A methionine on the face of a helix, next to a tryptophan and a proline, marks the binding site on the target, a DUF4286 family protein from the Bacteroidota/Chlorobiota group.

Target sequence: MIYEVTVRVESHRNGDWVMWIHPHVSRVLATGCFHKATVEQALTNEPADIYEYVIRYSFCHLNDFYRYERDHAAAMRLEGIQFFGNAISATRRLLKQIS

Starting design, a 94-residue minibinder: SKERLSSKFMRVLIELIKKLGVKLKRFYEVLFEAYDEVKKEYKEKGANIDFSEIEDEEELKRVFRKIVAYIAGKLLNPKDAEYLERKVEEALSQ

Predicted starting complex, target first:
């Protein structure tokens, strides 16, 4: 199962975000709720002022995700808000592999 | 299977900063300042830089060295600053 976070980043903060996201993802993995993560840049026709990224956290059981949401999610979201404020926006969804 | 240079740089830098007793929030504040200073330097030469778009590893290492030097000078005493710069250089050379 995948917890997918789609992040849109204003271009003037893009380099900061790229430097920050690597250790941030490591901190999310350190919670023990997810066993793998990938970060991918979307190849889009977005305006030059916006970058889009997809972060995918893999987990085995819905209870792993529920534990993350209960114990960690608010703190991890606040880390992003603290540094980037309105320069980033994010949408989130859960995905199940069907093939 | 090889870890990306930017990911390795950030992992090593965070580990060392923690060992040297620097709080993570303070580190990021100074890191973002360092990147702004490096961007200014490149802009004065007619170049814009973005970490996500630097493909040349030697150019990326030059940017990392400038960032580390700024952070070390801002956050650390001279002994710890020399330690940080040396350890990061060792990691970038592997």

All structures and outcomes here are computed predictions, with no measured affinity behind them. Mutations are always in the binder, and each design is compared with the working design, the best so far.

At the start, the binder's first helix lies against target M19, H22 and P23. Its second helix runs along target G15, D16, M19, W20, Q82 and F83, and a loop reaches target N14, V18 and Y51.

L24A+F32M ranks far worse. Binder F32 originally rests on target D16 and F83, while L24 only grazes target R27. The mutations remove an aromatic ring and shorten a leucine, but the design has no reliable pose from which to judge either change.

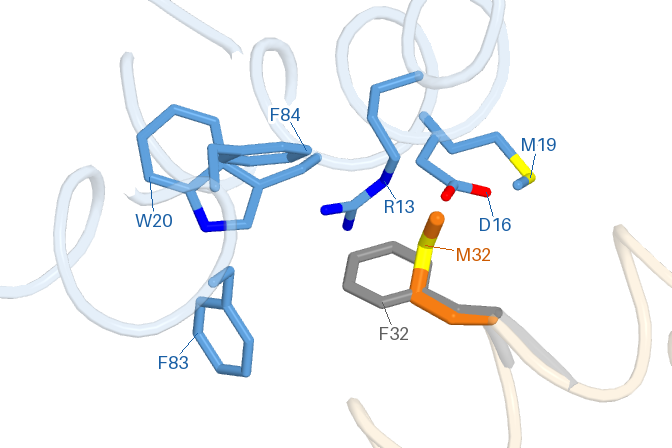
F32M laid onto the earlier pose near target D16, W20 and F83, with the old side chain gray, the new one orange and target residues blue. In every panel, a dashed line is a polar contact in that particular model; some don't hold up in repeat predictions, and the text doesn't count them.

F32M+Y35F is disfavored by the calculation. Besides replacing the F32 ring, it strips the hydroxyl from Y35, which lies against target G15 and M19. The binder again cannot be placed with confidence. The shared F32M is a suspect, though it is not isolated.

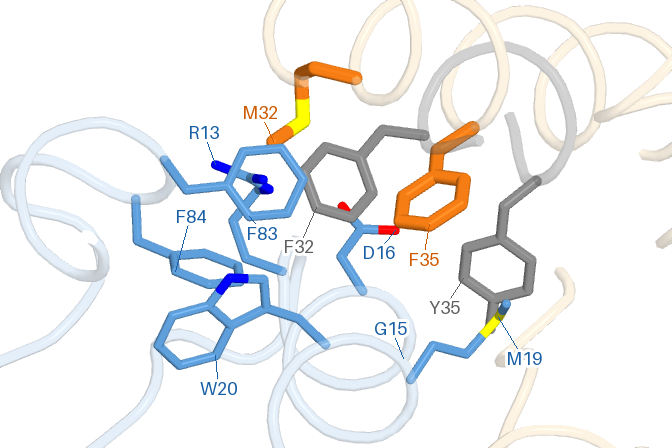
F32M+Y35F near target G15, D16, M19 and F83.

I14K+F32W brings a large predicted loss. A charged lysine replaces the isoleucine on target P23, and a bulkier ring replaces the one on target D16 and F83. Either could disrupt close packing, but the pose is too uncertain to tell.

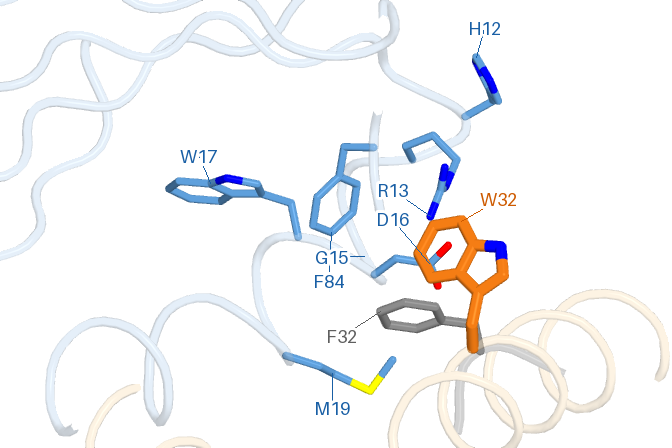
F32W laid onto the earlier pose near target D16, M19 and F84.

K25Y+F32Y+Y35F is inferior by the score. It replaces the lysine touching target Q82, adds a hydroxyl at position 32 and removes one at 35. No dependable pose emerges, so the starting design remains the working design.

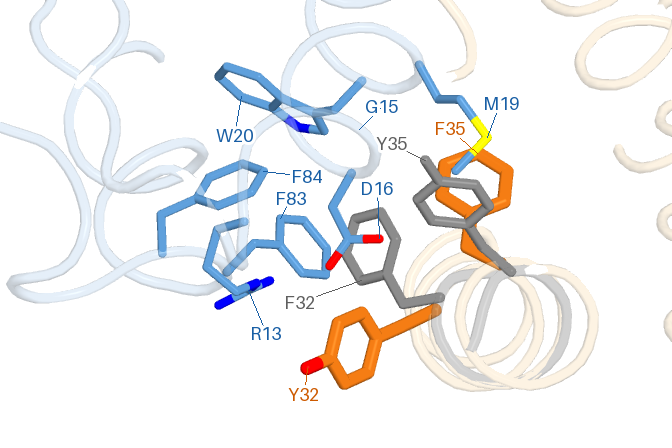
F32Y+Y35F laid onto the earlier pose near target D16, M19 and F83.

I14Y+Y35L+K39R ranks far better and becomes the working design. Y14 keeps the contact with target P23 and extends to target R27, packing against it and forming a hydrogen bond. L35 stays on target M19 and trades G15 for D16. Whereas K39 only brushed target H12, R39 forms a salt bridge with target D16, an acid that also has binder D36 uncomfortably close.

Elsewhere, binder F9, M10 and L24 gain packing on target M19, H22 and R27, respectively. Binder L31 loses its packing on target M19, and loop hydrogen bonds to target N14 and Y51 disappear. Wider coverage and better charge pairing plausibly explain the gain, but no single mutation can take the credit.

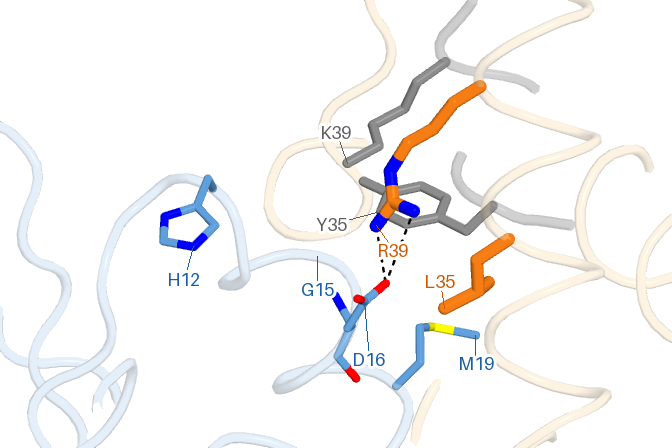
Y35L+K39R near target H12, G15, D16 and M19.

L24E+K25I+L35I ranks about level with the working design and is not kept. E24 turns packing on target R27 into a salt bridge but approaches the like-charged target E79. I25 sits more firmly on target Q82. I35 shifts from target D16 to G15 while keeping M19, and the salt bridge from binder R39 is lost. These effects may cancel.

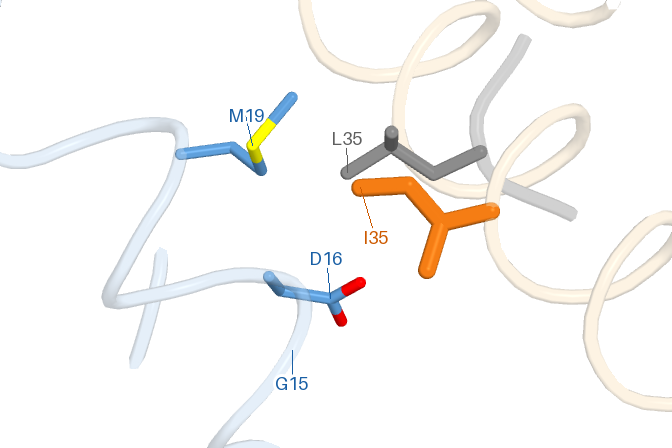
L35I near target G15, D16 and M19.

S6Y+R11S is predicted to be harmful. Y6 reaches target V18 and M19, whereas the serine only skimmed target H22, and S11 gives up a faint contact with target S26. Binder M10 loses its packing on target H22, and S52 on target V18, so the new ring may displace contacts as much as add them.

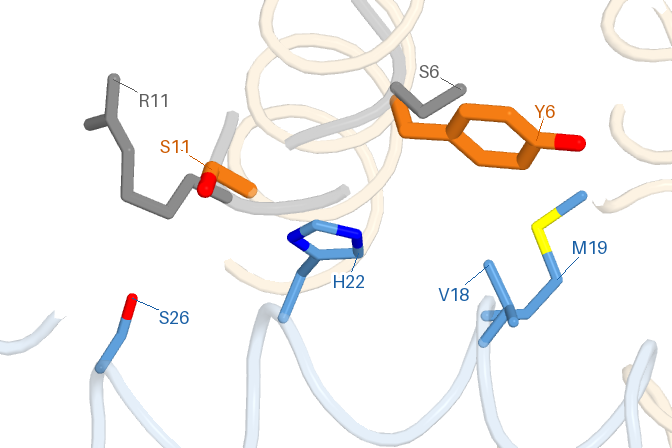
S6Y+R11S near target V18, M19, H22 and S26.

The calculation strongly disfavors F9L+F27I. Binder F9 lies against target M19, which L9 does not consistently reach. Packing of binder F64 on target M19 and of M10 on target P23 also disappears. Position 27 makes no lasting target contact in either form, so the two rings may also support the binder's own helices.

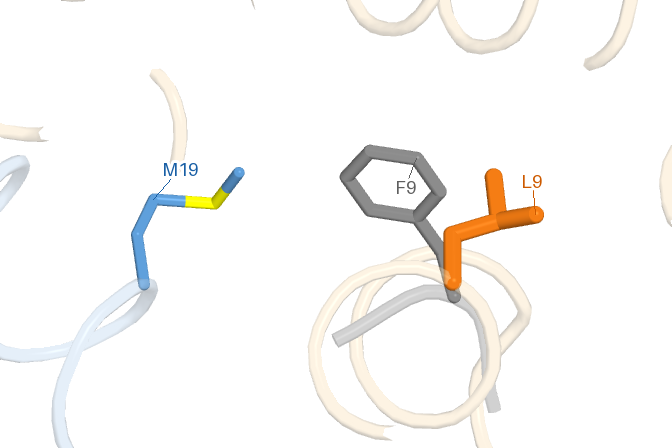
F9L beside target M19.

Y28F yields a predicted gain and is carried forward. Both rings sit against target W20, P23 and F83, and only the hydroxyl is removed. This largely nonpolar patch probably suits a ring with no polar group to satisfy. Binder K25 also gains packing on target Q82, and binder D50 a hydrogen bond to target Y51.

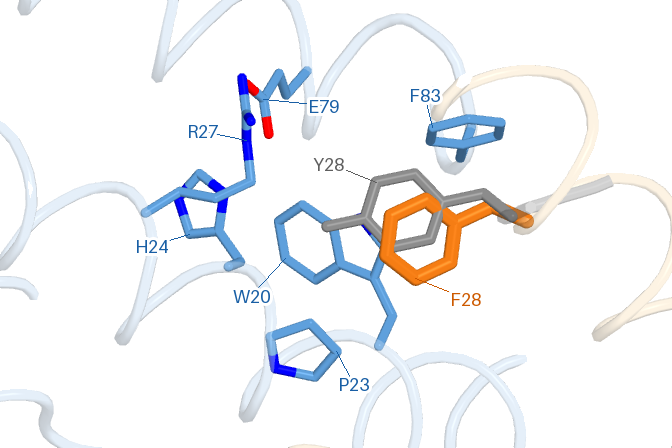
Y28F among target W20, P23, R27 and F83.

S6I is predicted to be harmless but no help, and is dropped. The serine lightly touches target H22, and the isoleucine adds only glancing contacts with target V18 and M19. Binder E53 gains a hydrogen bond to target Y51, while M10 loses its packing on target H22.

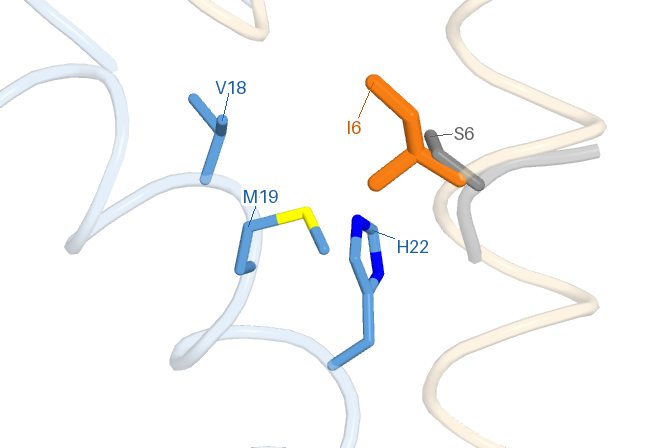
S6I near target V18, M19 and H22.

F51Y+E85I leaves the ranking essentially unchanged and is set aside. Binder Y51 retains the phenylalanine's contact with target G15 and adds M19, while position 85 stays off the interface. Lost packing of binder K25 on target Q82 and of S52 on target V18 may offset the addition.

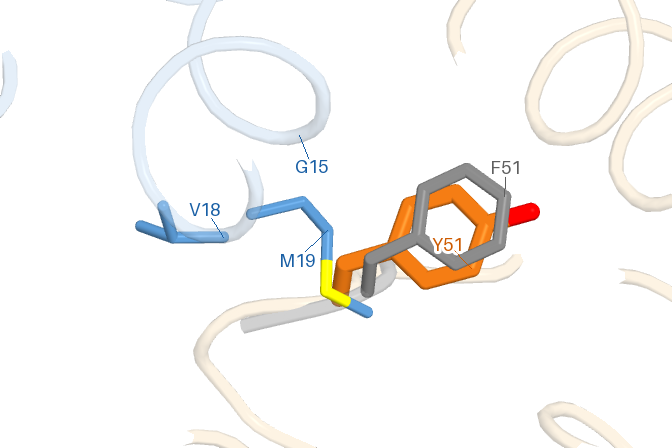
F51Y near target G15, V18 and M19.

K25N+L31E+F32P is far inferior by the score and has no trustworthy pose. In the working design, K25 lies on target Q82 and F83, L31 grazes target M19, and F32 covers target D16, W20, F83 and F84. Proline removes that ring and tends to break helices, and glutamate puts a charge near the target methionine. Either could contribute.

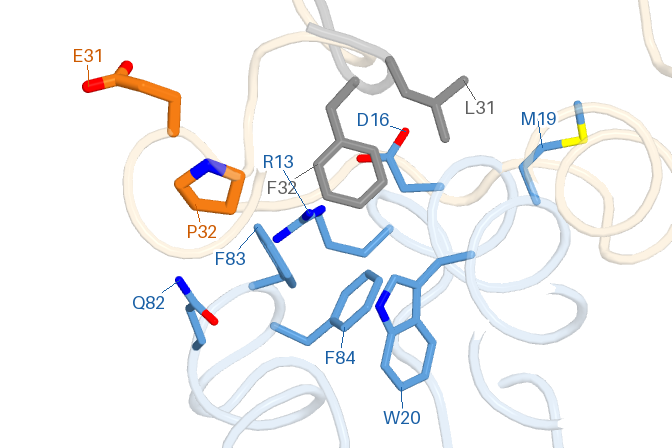
L31E+F32P laid onto the earlier pose near target D16, M19, W20 and F83.

F32M+E53K ranks worse. M32 still meets target W20, F83 and F84 but loses D16, suggesting that a flexible chain covers this patch less fully than a ring. K53 forms a hydrogen bond to target Y51, which the glutamate only brushed, while binder D50 loses its bond to that residue. Contacts also shift around binder Y14 and K25, so the cause is not isolated.

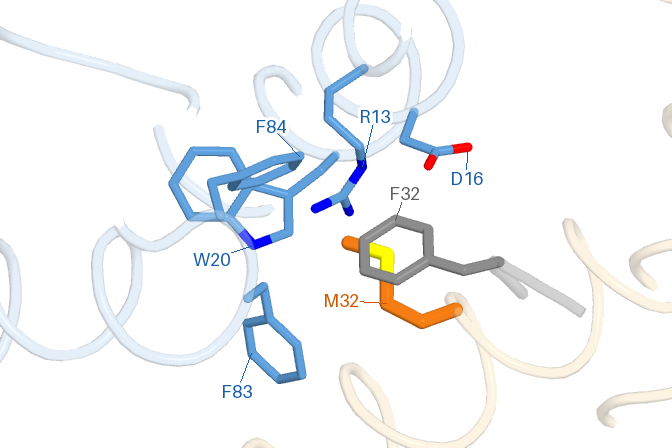
F32M near target D16, W20, F83 and F84.

F51Y alone makes no appreciable predicted difference and is not retained. Either ring rests on target G15, the hydroxyl finds no hydrogen-bond partner on the target, and binder F32 loses its packing on target F84.

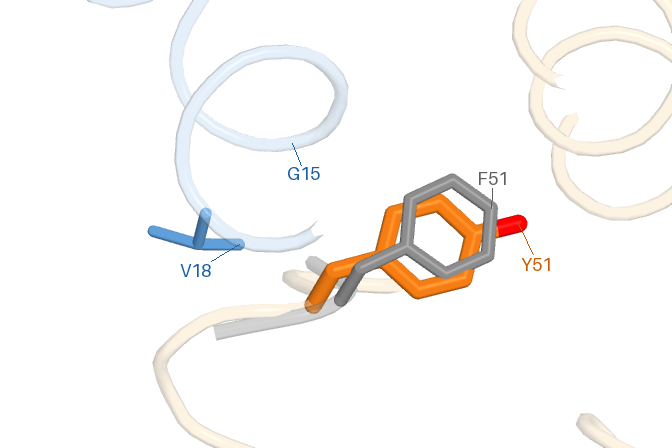
F51Y near target G15 and V18.

R11S+S52G produces a predicted loss. Position 11 is marginal to target S26 before and after. Binder S52 hydrogen-bonds to target N14 and leans on V18, whereas glycine hardly reaches either and may loosen the loop. The hydrogen bond from binder S7 to target H22 also goes.

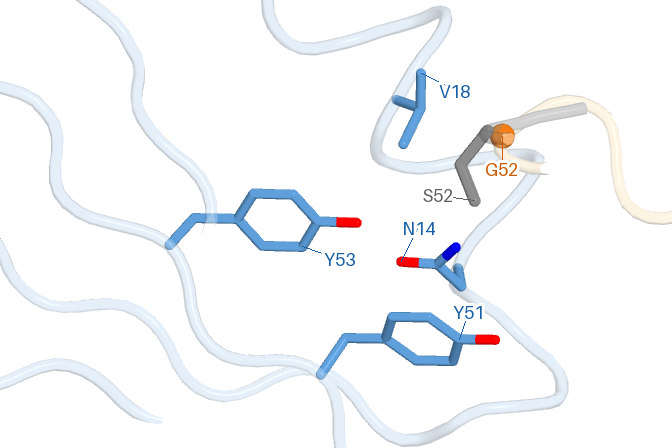
S52G near target N14, V18 and Y51.

L24F+S52G+F64M is also disfavored. F24 keeps the contact with target R27 and adds E79, and M64 stays on target M19 as the phenylalanine did. G52 again forfeits the hydrogen bond to target N14, and binder M10 loses its packing on target H22. The repeated loss suggests that the serine matters, although S52G is not tested alone.

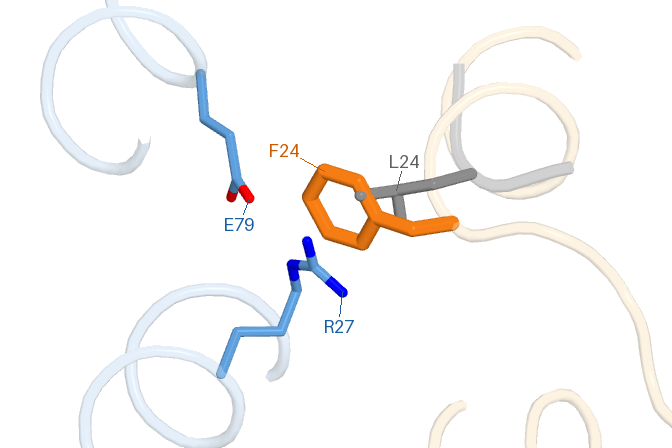
L24F near target R27 and E79.

F9M+S52F ranks much worse, and the pose shifts. M9 loses steady contact with target M19, as L9 did. F52 lies on target G15, giving up the serine's hold on target N14 and V18. Binder S7 and M10 come away from target H22, and R39 nears the like-charged target R13. New packing by binder F28 and E29 apparently does not compensate.

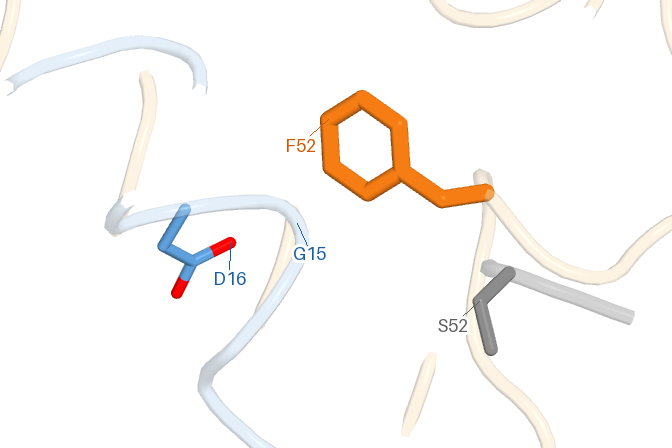
S52F near target G15 and D16, with the old binder laid onto the new pose.

Y14F+L24M+R39K incurs a large predicted loss. F14 still covers target P23 and R27 and adds S26, but cannot hydrogen-bond to R27. M24 stays on target R27. K39 preserves the salt bridge to target D16 while approaching target R13, a possible repulsion. These modest changes do not clearly explain the size of the loss.

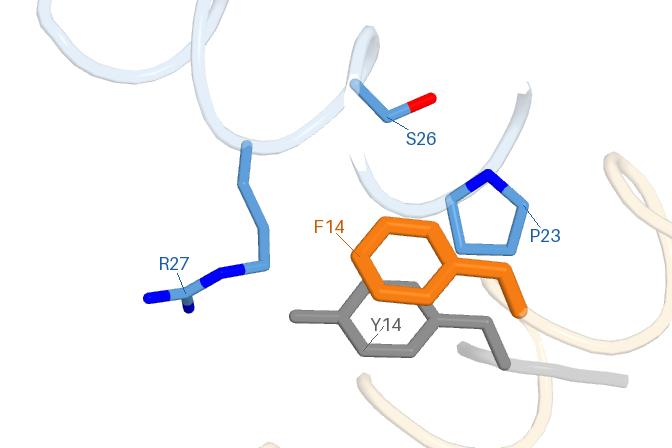
Y14F near target P23, S26 and R27.

I17A+F51Y is superior by the score and becomes the working design. Position 17 has no stable target contact with either side chain. Binder Y51 adds target M19 to its contact with G15, and L24 gains target F83. Binder S52 loses its packing on target V18, and Y14 its hydrogen bond to target R27, so that bond appears dispensable. Because F51Y alone is neutral, I17A probably contributes indirectly, perhaps by letting the helices settle differently.

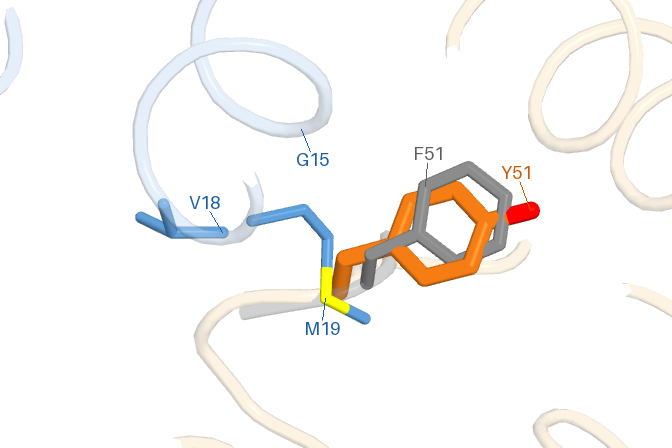
F51Y near target G15, V18 and M19.

This design, I14Y+I17A+Y28F+Y35L+K39R+F51Y relative to the start, is the best overall. It ranks far better than the starting design and has a confidently predicted interface.

Final sequence: SKERLSSKFMRVLYELAKKLGVKLKRFFEVLFEALDEVRKEYKEKGANIDYSEIEDEEELKRVFRKIVAYIAGKLLNPKDAEYLERKVEEALSQ

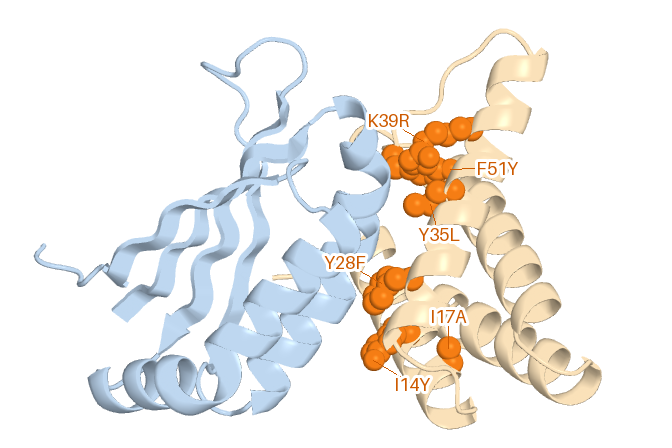
The final complex, with the target pale blue, the binder pale orange and side chains that differ from the start as orange spheres.

The predictions favor broad nonpolar coverage of this target, with a few polar contacts at the edges. Binder F28 and F32 cover the patch formed by target W20, P23, F83 and F84. Phenylalanine beats tyrosine at 28, and every design replacing F32 ranks worse, though always alongside other mutations. Binder M10, L35, Y51 and F64 surround target M19, with either phenylalanine or tyrosine tolerated at 51. Binder Y14 and L24 supply large side chains against target R27, and S7 and M10 meet target H22.

At the polar edge, the calculation favors designs with arginine at 39 paired with target D16 and a small hydrogen-bonding serine at 52 facing target N14. It disfavors those that remove the F9 ring, put glycine or a bulky ring at 52, or bring positive charge close to target R13. Extra contacts alone, as at position 6, bring no predicted gain.